Editing a minibinder against a DUF1476 domain-containing protein

The target, a DUF1476 domain-containing protein from Rhodospirillales: MSNSFNDREKAFESKFSHDQETDFKINARRNKLLGLWAAGKLGLSDDEADAYAQEVVKADFEEVGHDDVVRKVLADFTEKGIDISKHLIETELLKLTAVAREQVVSKE

The starting binder, 73 residues long: SAVRRELERLMRVHFSGKVDDPDVVAATIRRLRELLRTARMSDRTRHRIEKLIEWLYVLEDRILEKQAREAAQ

Co-folded model of the target and the binder:
């Protein structure tokens, strides 16, 4: 006969761990999608786009939040003379967050 | 701290670009998630672990996609 406190604690920890894993996957997918979108604007090939998306995800290490990703993309657009504002990049990030959630959740 | 030192080691290993075994990546993700559950750490170290996990999921996907492409050839 199982201990009911242990069973409830295990169920909570399992749900919390699963929800946390889902959040990590959503965030990873969103950043990859943003990188691919930006690579398209930059005129990169499919192989270059994949590498660029990896670098975009890596940029998020330095500060809390998503400002580092947006700043990286904005800087790259500015260097190439692409007139896409920070606000437009942030709007795209929000849209891609919803896309990423659907892609990750539908596979569970 | 021991947690920060372990994080920095794992970053060096994976950012080198030499990891191409998805089982190694998955094990690293599991280790980092366990650290988040059980270890004490600063907010900055916690943030960096969370971001490394996100990056490792992207890496894992790239490795698996490459393996699937090669298997289809």
């Amino acid at each position: 006969m199982s201990n009911s406190f242990n069973d409830r604690e295990k169920a909570f920890e399992s749900k919390f761990s699963h929800d946390q894993e889902t959040d990590f996957k959503i965030n990873a997918r969103r950043n990859k999608l943003l990188g691919l979108w930006a690579a398209g604007k930059l005129g990169l090939s499919d192989d270059e786009a994949d590498a660029y998306a990896q670098e975009v995800v890596k940029a998020d290490f330095e500060e809390v939040g998503h400002d580092d990703v947006v700043r990286k993309v904005l800087a790259d657009f500015t260097e190439k003379g692409i007139d896409i504002s920070k606000h437009l990049i942030e709007t795209e990030l929000l849209k891609l967050t919803a896309v990423a959630r659907e892609q990750v959740v539908s596979k569970e | 701290s021991a947690v920060r030192r372990e994080l920095e080691r794992l970053m060096r290993v994976h950012f080198s670009g030499k990891v191409d075994d998805p089982d190694v990546v998955a094990a690293t993700i599991r280790r980092l998630r366990e650290l988040l559950r059980t270890a004490r750490m600063s907010d900055r170290t916690r943030h960096r672990i969370e971001k490394l996990i996100e990056w490792l999921y992207v890496l894992e996907d790239r490795i698996l996609e490459k393996q699937a492409r090669e298997a289809a050839q």

The site spans helical stretches of the target from S17 to F61 and the loop just beyond. It mixes nonpolar residues such as F24, A28, V57 and F61 with charged ones such as E21, K32 and D60, and the binder meets it mainly with helix 3. All structures and rankings here come from computation, not measurement. Each candidate is compared with the parent, the best design so far.

Q: Binder L59, on helix 3, only grazes target Q54. What does L59F do?

A: The candidate ranks higher and becomes the parent. F59 rests against Q54, perhaps because the ring reaches further. Elsewhere, binder R48 gains a salt bridge to target E62, while binder Y57 loses its hydrogen bond to target E21.

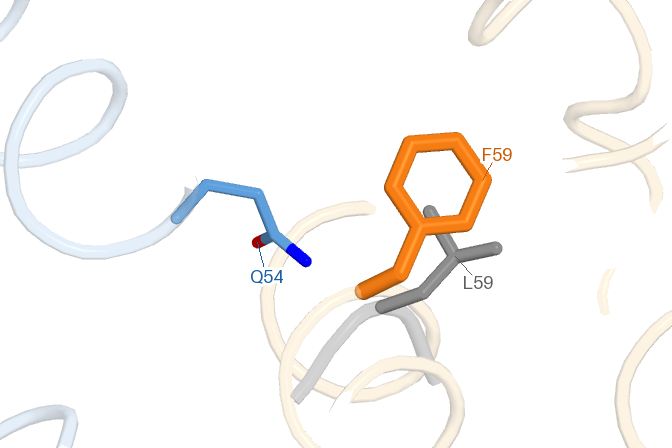
L59F beside target Q54, with the old side chain gray, the new one orange and target residues blue. The close-ups each come from a single predicted structure, whose polar contacts are dashed; the text goes by what most predictions agree on, which may be fewer bonds.

Q: Binder L52, also on helix 3, lightly brushes target F61. How does L52F fare?

A: It ranks lower. F52 makes fuller contact with F61, but binder R48 loses its own contact with that ring and other neighbours rearrange. The extra bulk may disturb an existing fit.

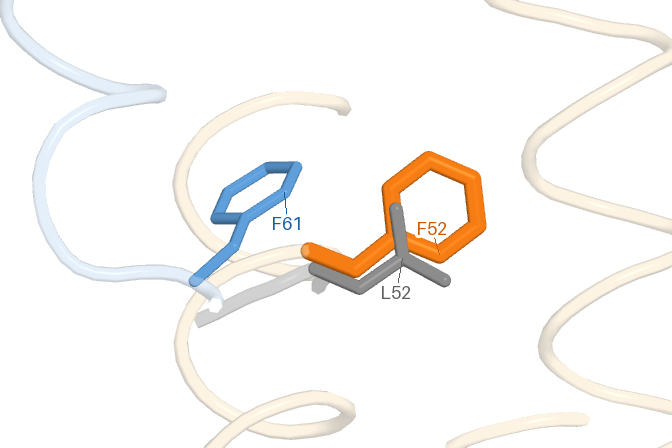
L52F beside target F61.

Q: Binder R48, on helix 3, lies against target F61 and forms a salt bridge with target E62. What about R48D?

A: This ranks far lower, and no reliable binding arrangement is predicted. Aspartate probably cannot reach across F61, and it would put a negative charge near E62.

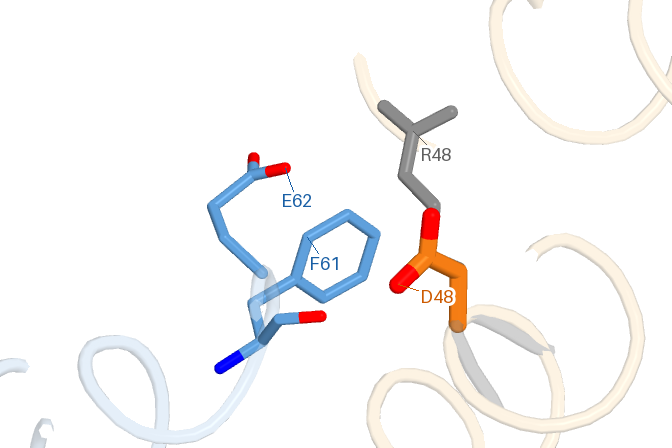
R48D laid onto the parent's pose, with target F61 and E62.

Q: Binder Y57, on helix 3, leans on target F24 and K25. What follows from Y57N?

A: The candidate ranks far lower, with its placement on the target uncertain. A small polar amide likely cannot replace the broad surface that tyrosine offers F24 and the stem of K25.

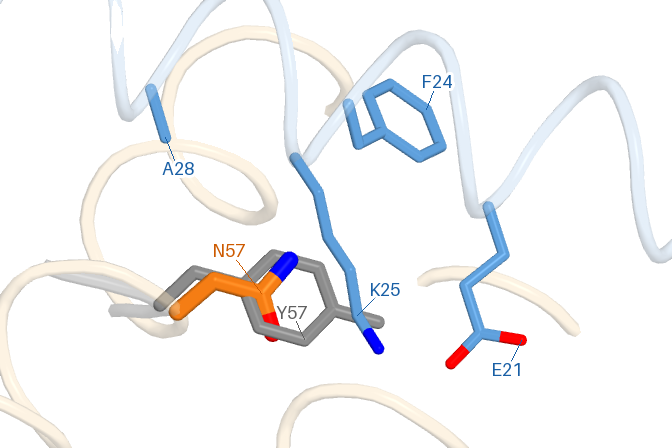
Y57N laid onto the parent's pose, with target E21, F24, K25 and A28.

Q: Binder F15 reaches from helix 1 to target K58 and F61. How does F15V compare?

A: It ranks lower. V15 still touches both but presumably covers them less fully, and binder R48 loses contact with target F61.

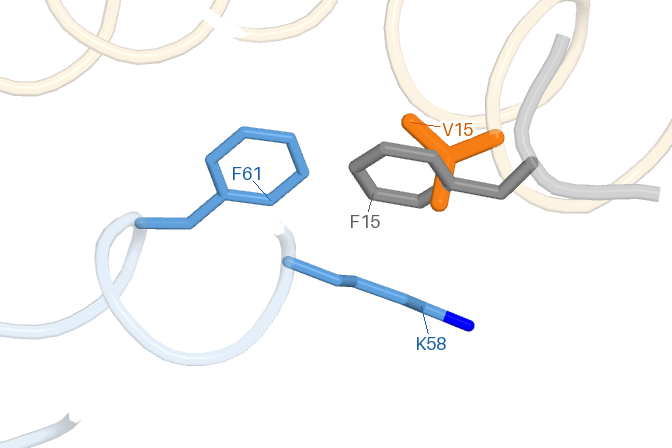
F15V beside target K58 and F61.

Q: Binder R48 still contacts target F61 and E62. What happens with R48I?

A: The design ranks far lower, and the prediction settles on no dependable complex. Since both an acidic and a nonpolar replacement fare badly, arginine's reach, its positive charge or both seem to matter.

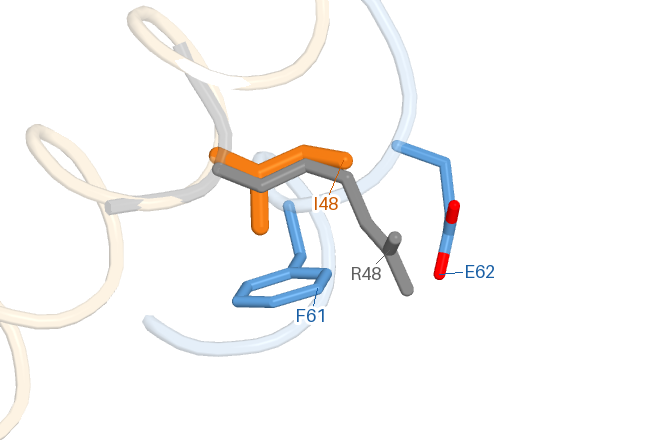
R48I laid onto the parent's pose, with target F61 and E62.

Q: Binder K51, on helix 3, touches target D60 and F61, forms a salt bridge with D60 and sits near the like charge of target R30. What does K51R bring?

A: It ranks higher and is carried forward. R51 stays against D60 and F61, with neither the salt bridge nor the close approach to R30. Less repulsion may help, though the contacts do not settle the cause.

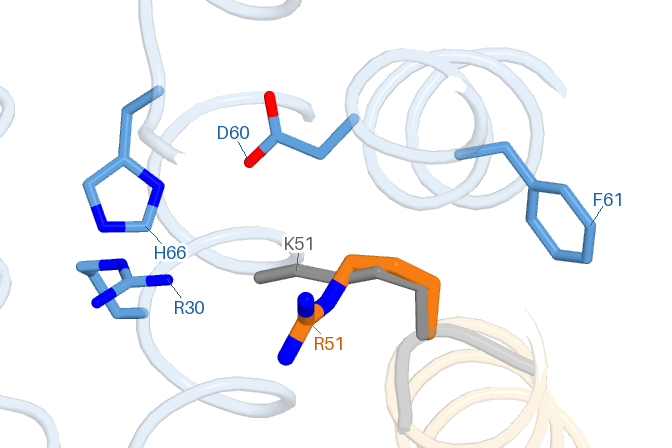
K51R among target R30, D60, F61 and H66.

Q: Binder R33, on helix 2, hydrogen bonds to target S17 and lies against target E21, forming a salt bridge. Where does R33L land?

A: This candidate ranks higher and becomes the parent. L33 gives up those polar links but touches both E21 and F24, and covering that aromatic ring is a plausible benefit. Binder R37 now hydrogen bonds to target S17, and binder R62 to target Q54.

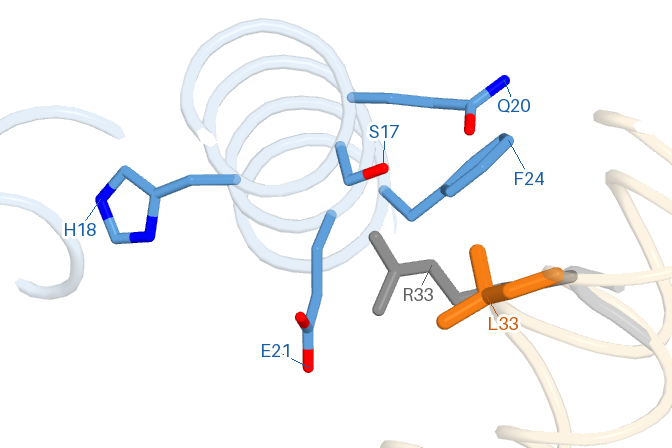
R33L among target S17, H18, Q20, E21 and F24.

Q: Binder F59 rests against target Q54. What comes of the reversal, F59L?

A: It ranks about the same, so F59 stays. Leucine again only skims Q54, and binder R62 loses its hydrogen bond to that residue. The ring's earlier advantage seems to depend on the surrounding sequence.

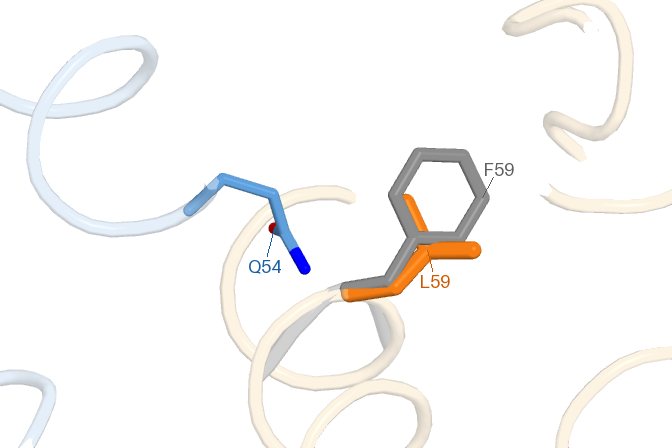
F59L beside target Q54.

Q: Binder R51 sits against target D60 and F61. How does R51L do?

A: It ranks far lower. L51 touches the same residues, but hydrogen bonds from binder H47 to the target D60 backbone and from binder R62 to target Q54 disappear. A long, positive side chain probably suits this acidic neighbourhood better, even without a direct salt bridge.

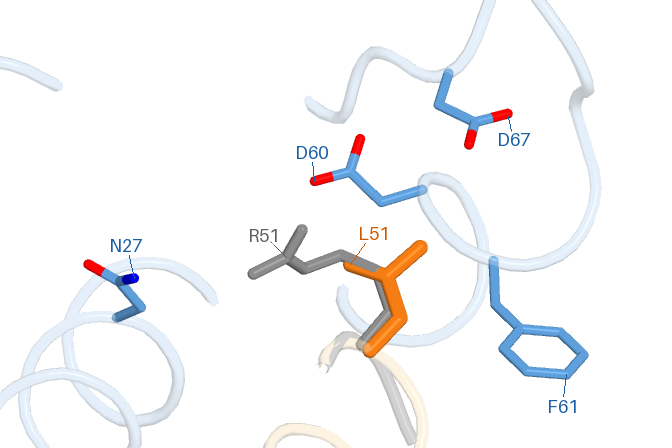
R51L among target N27, D60, F61 and D67.

Q: Binder L33 contacts target E21 and F24. What is the effect of L33S?

A: The candidate ranks lower. S33 makes no lasting contact with the target, and binder R37 loses its hydrogen bond to target S17. Serine is likely too small and polar to cover F24.

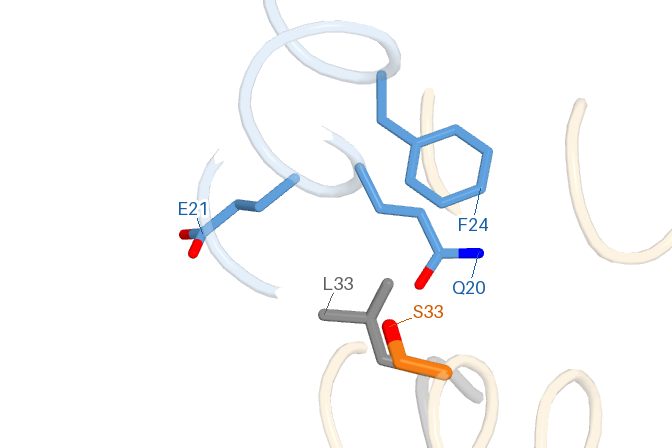
L33S near target Q20, E21 and F24.

Q: Binder R37, on helix 2, hydrogen bonds to target S17. What about R37K?

A: The ranking is essentially unchanged, and the parent stays. K37 only brushes S17, and the bond from binder R62 to target Q54 also goes, suggesting that neither link contributes much.

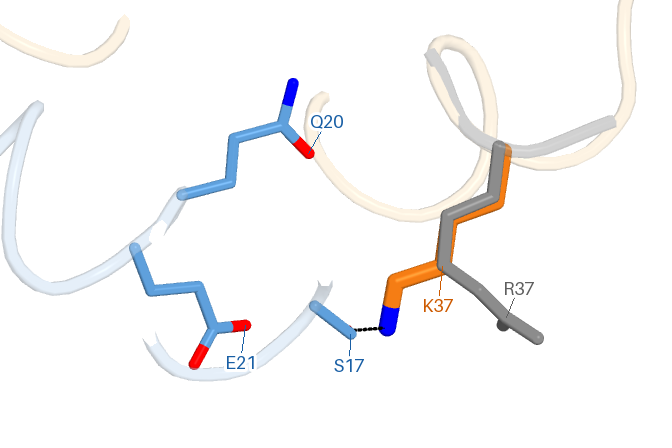
R37K near target S17, Q20 and E21.

Q: Binder W55, on helix 3, lies against target Q54, V57 and K58 and makes hydrogen bonds with Q54. How does W55F fare?

A: It ranks far lower. F55 keeps V57 and K58 but loses Q54, as do binder F59 and R62, while binder E54 moves near the like charge of target D60. Tryptophan's larger ring and its hydrogen-bonding NH may hold this region in place.

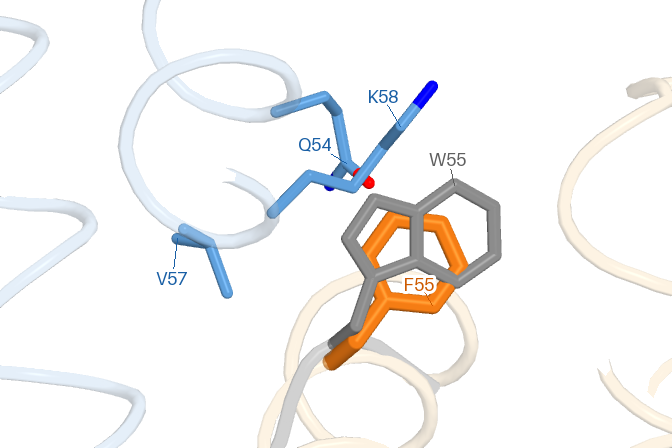
W55F beside target Q54, V57 and K58.

Q: With binder L33 still against target E21 and F24, what does L33T do?

A: This ranks lower. T33 leaves both and merely grazes target Q20. As with serine, a short polar side chain appears unable to reach the ring.

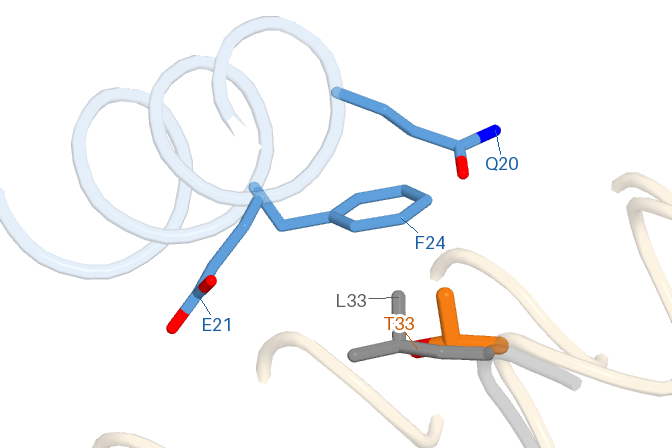
L33T near target Q20, E21 and F24.

Q: Binder R44, on helix 3, forms a salt bridge with target E62. What follows from R44K?

A: It ranks about level with the parent, which is kept. K44 has no consistent target contact, so this bridge looks dispensable, at least while the positive charge remains.

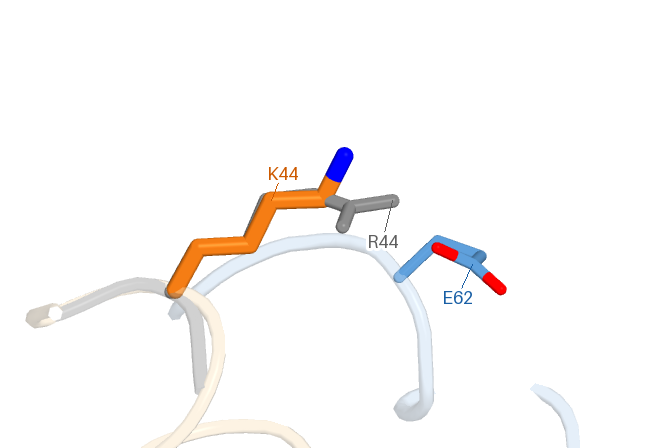
R44K near target E62.

Q: Binder E54, on helix 3, fits against target F24, N27 and A28 and hydrogen bonds to N27. How does E54F compare?

A: The candidate ranks far lower, with no trustworthy docking predicted. Phenylalanine cannot make that hydrogen bond and may be too bulky for the space.

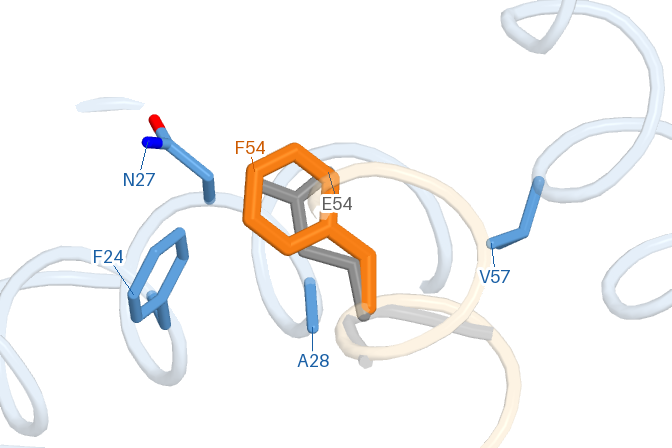
E54F among target F24, N27, A28 and V57.

Q: Binder R62, on helix 3, touches target D50 and hydrogen bonds to target Q54. What does R62F bring?

A: It ranks higher and is kept. F62 settles against target K32, D50, A53 and Q54, and binder D61 gains a salt bridge to K32. Alanine and the carbon stems of its polar neighbours likely make a good seat for a ring, outweighing the contacts that binder R37 and W55 lose.

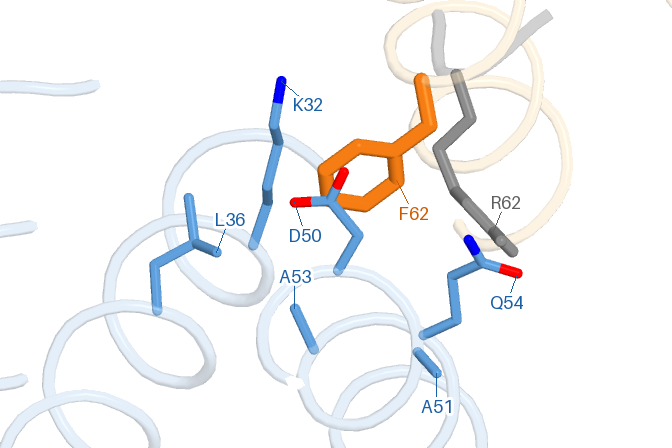
R62F among target K32, L36, D50, A51, A53 and Q54.

The best design overall carries R33L, K51R, L59F and R62F. It ranks far higher than the start, and its interface is predicted with confidence.

Its sequence: SAVRRELERLMRVHFSGKVDDPDVVAATIRRLLELLRTARMSDRTRHRIERLIEWLYVFEDFILEKQAREAAQ

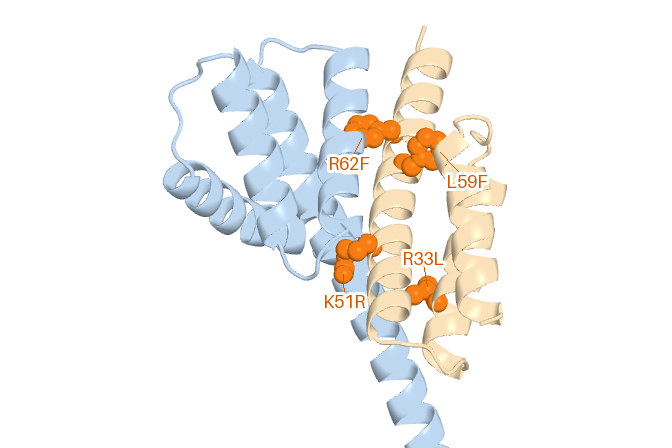
The final complex, with the target pale blue, the binder pale orange and side chains that differ from the start as orange spheres.

The predictions favor a binder that covers the target's two aromatic rings. Around target F24, they favor leucine at binder position 33, tyrosine at 57 and glutamate at 54, which also hydrogen bonds to target N27. Around target F61, they favor phenylalanine at binder position 15, leucine at 52 and arginine at 48 and 51, near the acidic target residues D60 and E62.

Further along helix 3, the predictions favor tryptophan at binder position 55, against target V57 and K58, and phenylalanine at 62, beside target A53. Binder D61 and E65 pair with target K32, though neither is tested by an edit. Binder positions 37 and 44 accept lysine, and 59 accepts leucine or phenylalanine in the later parent.

The predictions disfavor short polar side chains at binder positions 33 and 57, smaller ones at 15 and 55, loss of the long positive side chains at 48 and 51, and phenylalanine at 52 or 54. Added nonpolar surface appears to help only where the target has room for it and no important polar group is displaced.